The binder covers a patch of the Large polyvalent protein associated domain-containing protein from Paenibacillaceae where loops meet parts of helices and strands. This surface mixes tyrosine rings and other hydrophobic side chains with polar residues and exposed backbone.

The target sequence is: MDVGTRLLSEALIKKHHPHLRYVRIHTSGKNAVVIYAWNENLELPEADRLALRRFAAGYLPPYLCCQVKPYSMVREDGVPSEPEVPDSVREAAMNRNLDQRAILTLINGMFTGGEMSFDHYDGGTGTIYFRVRSGGKVTDVERELIRQYLYEVVPIGSYYEVAYS

The starting design, a 67-residue minibinder, is: MTVEEVFEKKFREKIEDYDLSEDKKQRLLDAVYQHFKFANPDAGPDDVDIIENFLDEFLDSVKPYLQ

All structures and outcomes here are computed predictions, not laboratory measurements.

The binder's second helix runs from Arg27, beside target Gly58, to Phe38 and Ala39, near target Gln100 and Tyr121. Its third helix lies along target Lys30, Asn31 and Tyr63. Each round mutates the best design so far, called the template. Residues belong to the binder unless marked as the target's.

What do p.Leu28Phe and p.Asp30Glu do in the second helix? They bring a large predicted loss. Leu28 rests against target Pro62 and Tyr63, Asp30 has no steady partner, and the variant cannot be placed reliably. The ring may crowd the site, but neither mutation is tested alone.

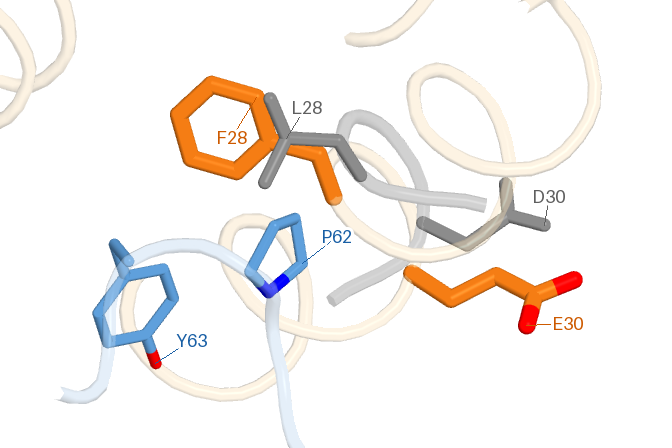
Mutations p.Leu28Phe and p.Asp30Glu near target Pro62 and Tyr63, with old side chains gray, new ones orange and target residues blue. Each close-up shows one of several predicted models, with close polar atoms joined by dashes; only those that persist from model to model count as bonds in the text.

How does p.Asp30Glu fare with p.Val32Leu, on the same helix? The modelled interaction gets weaker. Val32 only grazes target Tyr63, and each mutation adds one carbon. With no dependable structure for the variant, contacts cannot explain the loss.

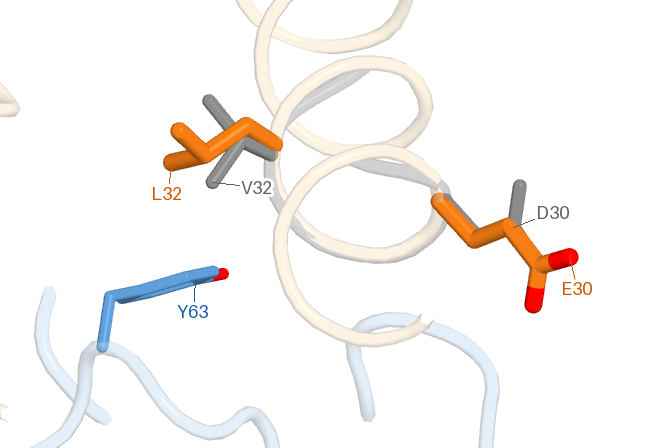
Mutations p.Val32Leu and p.Asp30Glu with target Tyr63.

What follows from p.Phe38Thr and, in the third helix, p.Glu57Asp? They are predicted to weaken binding greatly, and the binder's placement becomes uncertain. Phe38 nestles among target Asp99, Gln100, Ile103, Ile128 and Pro155, a space threonine is probably too small to fill. Shortening Glu57 may also cost its contact with target Gly123.

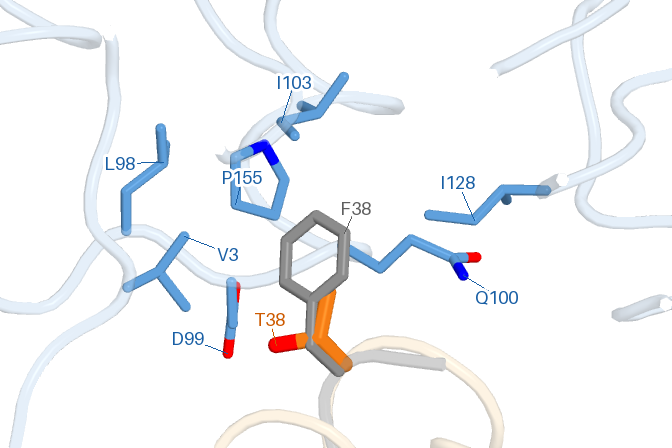
Mutation p.Phe38Thr laid onto the template's pose, among target Gln100, Ile103 and Pro155.

What about p.Val32Ala with p.Tyr65Arg, near the end of the third helix? This pair is predicted to destabilize the complex. Tyr65 lies against target Cys65, where a flexible, charged chain may replace a flat ring poorly, and alanine has less reach toward target Tyr63. No reliable pose emerges to check either idea.

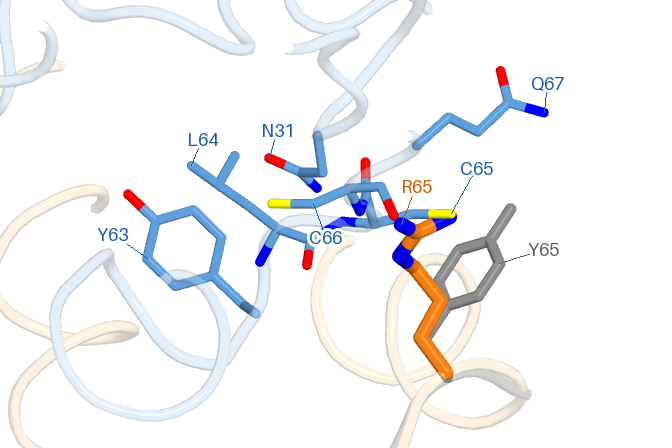
Mutation p.Tyr65Arg laid onto the template's pose, near target Asn31, Tyr63 and Cys65.

How does the second helix take p.Val32Leu and p.His35Phe? The result is a predicted gain, and this variant becomes the template. Leu32 now packs against target Tyr63. His35 touches target Tyr63 and hydrogen-bonds to target Tyr121, whereas Phe35 sits among target Val3, Tyr121 and Pro155. Better hydrophobic burial plausibly outweighs the lost bond and the contacts given up by Pro41, Phe54 and Glu57.

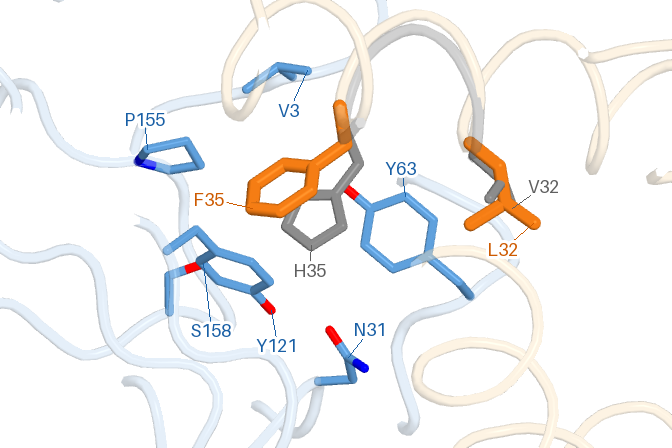
Mutations p.His35Phe and p.Val32Leu among target Val3, Tyr63, Tyr121 and Pro155.

What if those positions receive p.Leu32Ala and p.Phe35Asn? The modelled interaction gets much weaker, with no trustworthy pose. Both side chains shrink and one turns polar, which probably undoes the packing around target Tyr63, Tyr121 and Pro155.

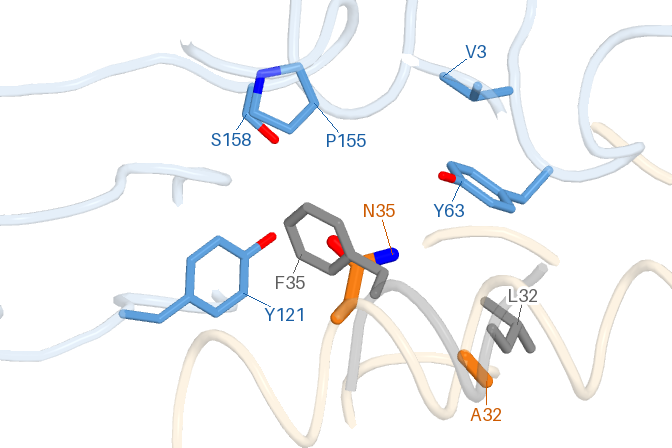
Mutations p.Phe35Asn and p.Leu32Ala with target Tyr63, Tyr121 and Pro155.

What comes of changing two second-helix alanines, through p.Ala31Gly and p.Ala39Ile? They are predicted to strengthen binding greatly, and both enter the template. Ala39 reaches only target Tyr121, while the branched Ile39 also meets target Phe118 and Ile128, the latter no longer touched by Phe38. Gly31 largely withdraws from target Pro62 and Tyr63, and Phe35 picks up that tyrosine. Filling the hydrophobic site at 39 seems the likelier cause, though this round cannot separate the two.

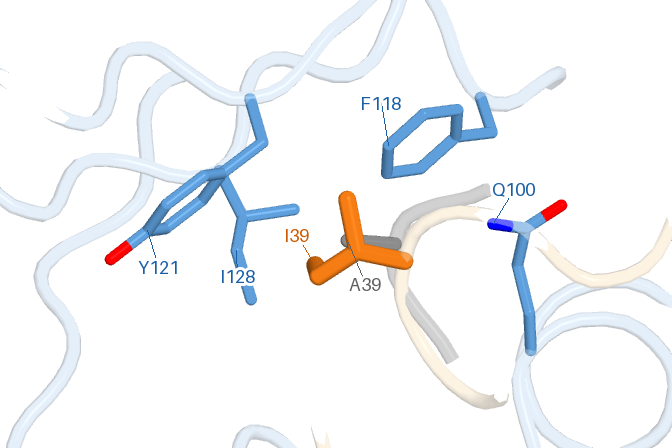
Mutation p.Ala39Ile beside target Phe118, Tyr121 and Ile128.

How do p.Arg27Ile and p.Phe38Val, far apart on that helix, affect the complex? They are predicted to destabilize it severely. Arg27 hydrogen-bonds to the backbone of target Ala57, Gly58 and Leu60, which an isoleucine side chain cannot do; Ile27 just touches target Pro62. Val38 keeps target Val3 and a backbone bond to target Gln100, but falls short of target Ile103 and Pro155. A new salt bridge from Asp42 to target Arg101 evidently does not compensate.

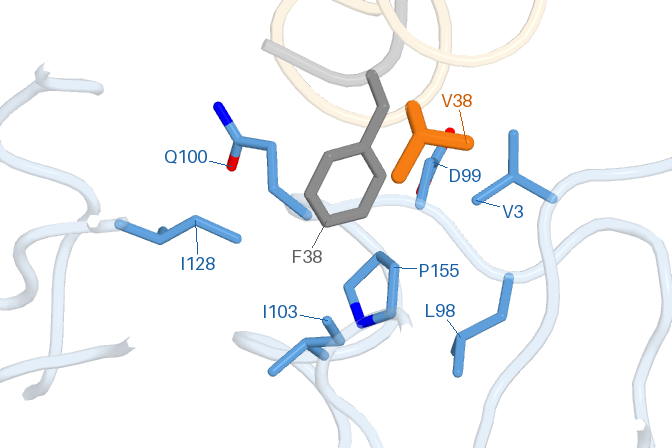
Mutation p.Phe38Val with target Val3, Gln100, Ile103 and Pro155.

Do the neighbouring mutations p.Gly31Ala and p.Leu32Phe make a difference? They are predicted to be harmless but offer no advantage, so the template stays. Ala31 regains contact with target Pro62 and Tyr63, while Arg27 loses its bond to target Leu60. Phe32, like leucine, leans on target Tyr63, its extra bulk finding no new partner.

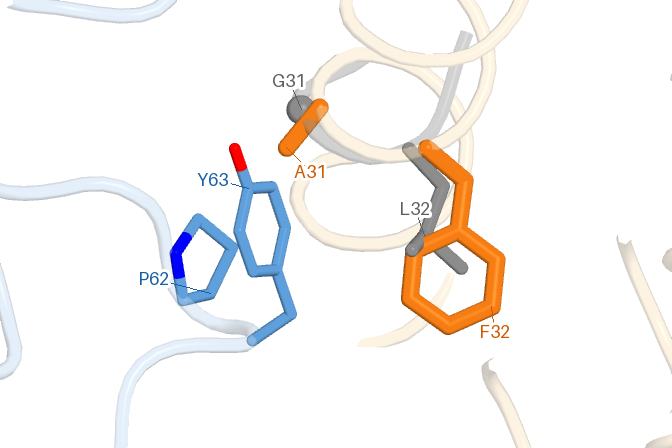
Mutations p.Gly31Ala and p.Leu32Phe beside target Pro62 and Tyr63.

And if p.Gly31Ala comes with p.Phe38Leu? Predicted binding is about unchanged, and the template is kept. Ala31 meets target Pro61, Pro62 and Tyr63, as Phe35 leaves that tyrosine. Leu38 misses target Ile103 but holds target Val3, Asp99, Gln100 and Pro155, suggesting that a hydrophobic side chain with enough reach need not be aromatic here.

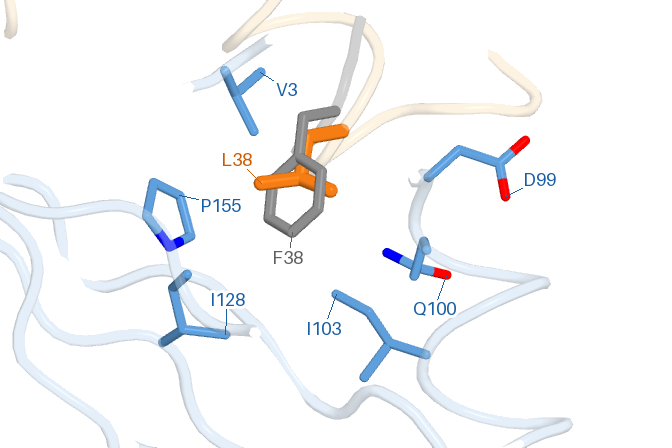
Mutation p.Phe38Leu among target Val3, Asp99, Gln100 and Pro155.

Where do p.Leu32Val and p.Phe35Gln lead? They produce a large predicted loss. Val32 barely reaches target Tyr63. Gln35 hydrogen-bonds to target Asn31 but abandons target Tyr121 and Pro155, and Arg27 and Ile39 shed contacts too. The new polar bond appears a poor trade for buried nonpolar surface.

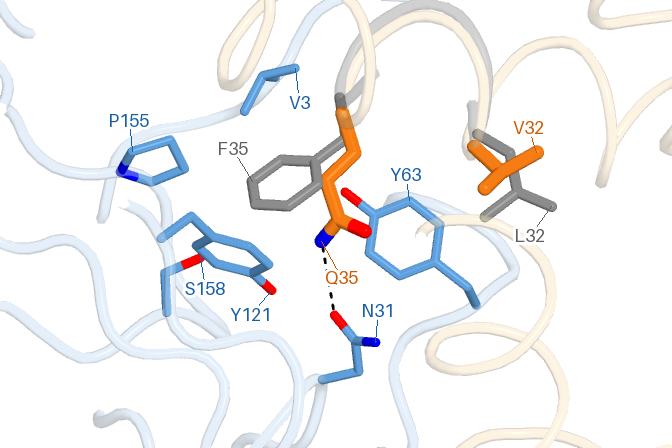
Mutations p.Phe35Gln and p.Leu32Val with target Asn31, Tyr63 and Tyr121.

What is the effect of p.Arg27Tyr with p.Phe38Ile? The pair is predicted to be harmful. Tyr27 still bonds to target backbone and adds packing against target Met1 and Tyr59, though Leu28 loses target Tyr63. Ile38 packs only against target Val3. Like valine and threonine, isoleucine branches close to the backbone, a shape that may suit this site less than leucine's.

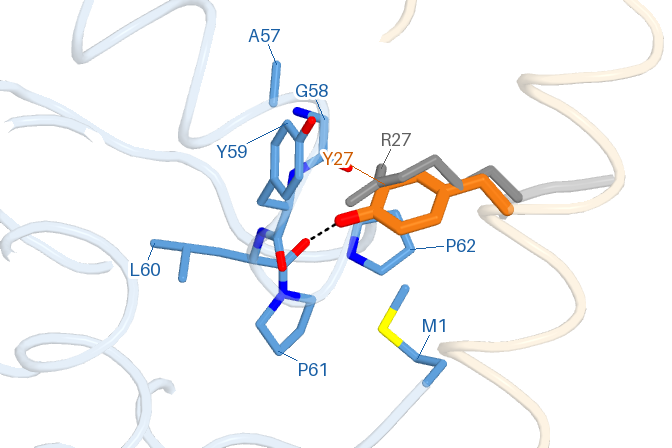
Mutation p.Arg27Tyr near target Met1, Gly58, Tyr59 and Leu60.

How does the template respond to p.Gly31Trp and p.Phe38Asn? Its modelled interaction gets far weaker. Trp31 spreads over target Asp2, Val3, Pro61, Pro62 and Tyr63, but the small, polar Asn38 loses target Val3, Ile103 and Pro155. Vacating that site is a likely cost, and tryptophan's bulk may be another.

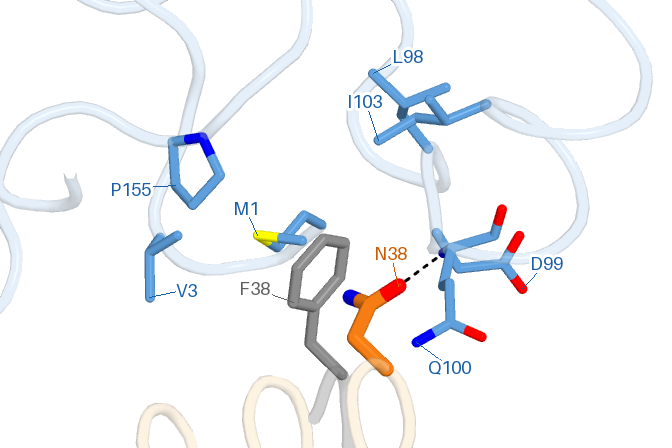
Mutation p.Phe38Asn with target Asp99, Gln100, Ile103 and Pro155.

What happens when p.Arg27Tyr is joined by the adjacent p.Leu28Phe? Together they are predicted to weaken binding. Tyr27 again bonds to the backbone of target Gly58, Tyr59 and Leu60, while position 28 trades target Tyr63 for target Pro62. Both variants with Phe28 fare poorly, hinting that leucine fits better, though the tyrosine may share the blame.

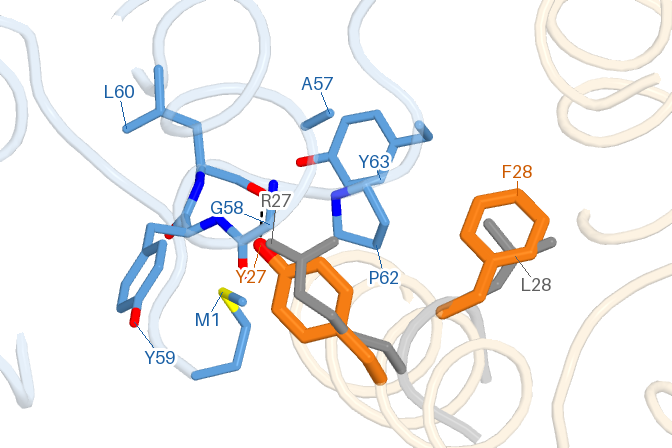
Mutations p.Arg27Tyr and p.Leu28Phe near target Tyr59, Pro62 and Tyr63.

What does p.Gly31Ala do alongside p.Phe35Asn? The combination is predicted to be very harmful. Ala31 settles against target Pro61, Pro62 and Tyr63, but Asn35 merely brushes target Val3 and Tyr63, and Phe38 and Ile39 also lose some packing. Since Ala31 is tolerated in other pairings, the missing ring at 35 is the probable cause.

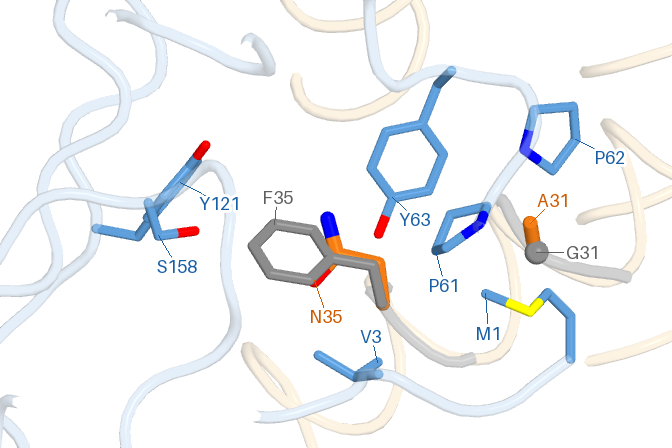
Mutations p.Phe35Asn and p.Gly31Ala with target Val3, Pro62, Tyr63 and Tyr121.

How do p.Phe35Trp and p.Glu57Asp, on different helices, turn out? They give a predicted loss. Trp35 keeps phenylalanine's partners and adds target Val3 and Ser158. Glu57 forms a salt bridge with target Lys30 in this template, and the shorter Asp57 loses it despite having the same charge. Either that or crowding by the larger ring could be responsible.

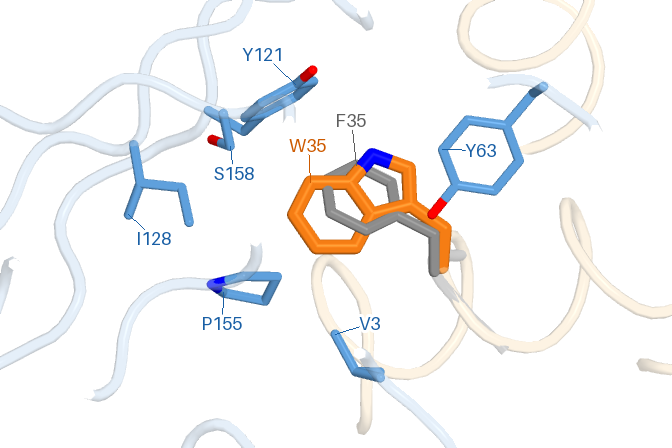
Mutation p.Phe35Trp among target Val3, Tyr63, Tyr121, Pro155 and Ser158.

What should we expect from p.Ile39Phe and p.Glu57Asn? They are predicted to destabilize the complex greatly. Neutral Asn57 forfeits the salt bridge to target Lys30. Phe39 retains isoleucine's partners and gains a backbone bond to target Gln100, while Phe38 loses its own bond to that residue and Pro41 loses its packing there. The ring may be displacing its neighbours, but its share of the loss is unresolved.

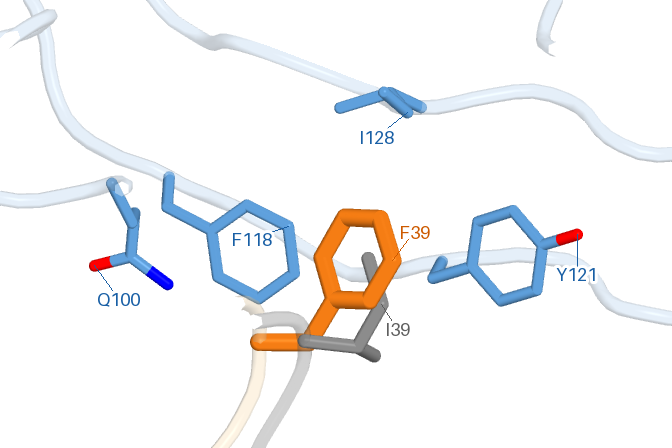
Mutation p.Ile39Phe beside target Gln100, Phe118, Tyr121 and Ile128.

What changes with p.Arg27Phe and the third-helix mutation p.Val62Ile? The modelled interaction stays about level, and neither is carried forward. Ile62 touches target Tyr63 as valine does, while Leu28 loses that contact. Phe27 lacks arginine's hydrogen bonds but covers target Met1, Gly58, Tyr59 and Pro62, so broader packing may make up for them.

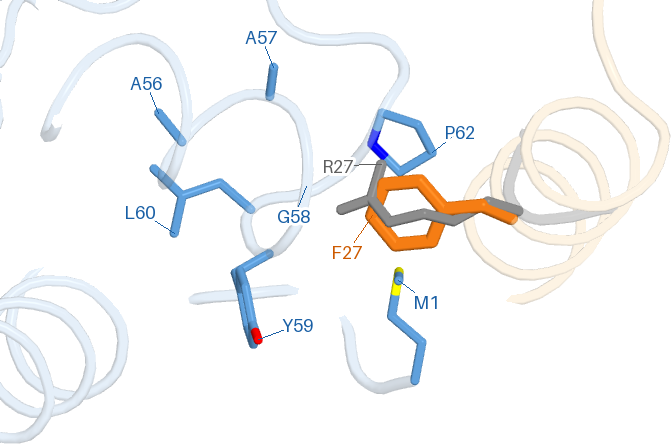
Mutation p.Arg27Phe near target Met1, Gly58, Tyr59 and Pro62.

The best design overall carries p.Ala31Gly, p.Val32Leu, p.His35Phe and p.Ala39Ile. It shows a large predicted gain over the start, and its interface is modelled with confidence.

Its sequence is: MTVEEVFEKKFREKIEDYDLSEDKKQRLLDGLYQFFKFINPDAGPDDVDIIENFLDEFLDSVKPYLQ

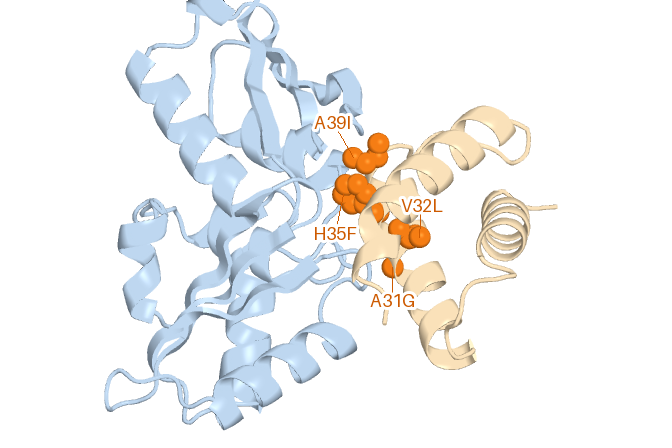
The final complex, with the target pale blue, the binder pale orange and side chains that differ from the start as orange spheres.

The predictions favor a hydrophobic face on the second helix, carried by positions 35, 38 and 39. Because mutations come in pairs, each preference is an inference. Phenylalanine suits 35, among target Tyr63, Tyr121 and Pro155. Phenylalanine or leucine suits 38, beside target Gln100 and Pro155, and isoleucine suits 39, against target Phe118, Tyr121 and Ile128. Around target Tyr63, the favored choices are leucine at 28, glycine or alanine at 31, and leucine or phenylalanine at 32.

At the edges, the predictions favor arginine at 27 for bonding to target backbone, with phenylalanine tolerated, and glutamate at 57 for reaching target Lys30. Phe58, Ser61, Val62 and Tyr65 complete the third helix's contact surface. The changes to avoid are polar side chains at 35 or 38, valine or isoleucine at 38, and a shorter side chain at 57. Extra contacts from a bigger ring do not by themselves promise stronger predicted binding.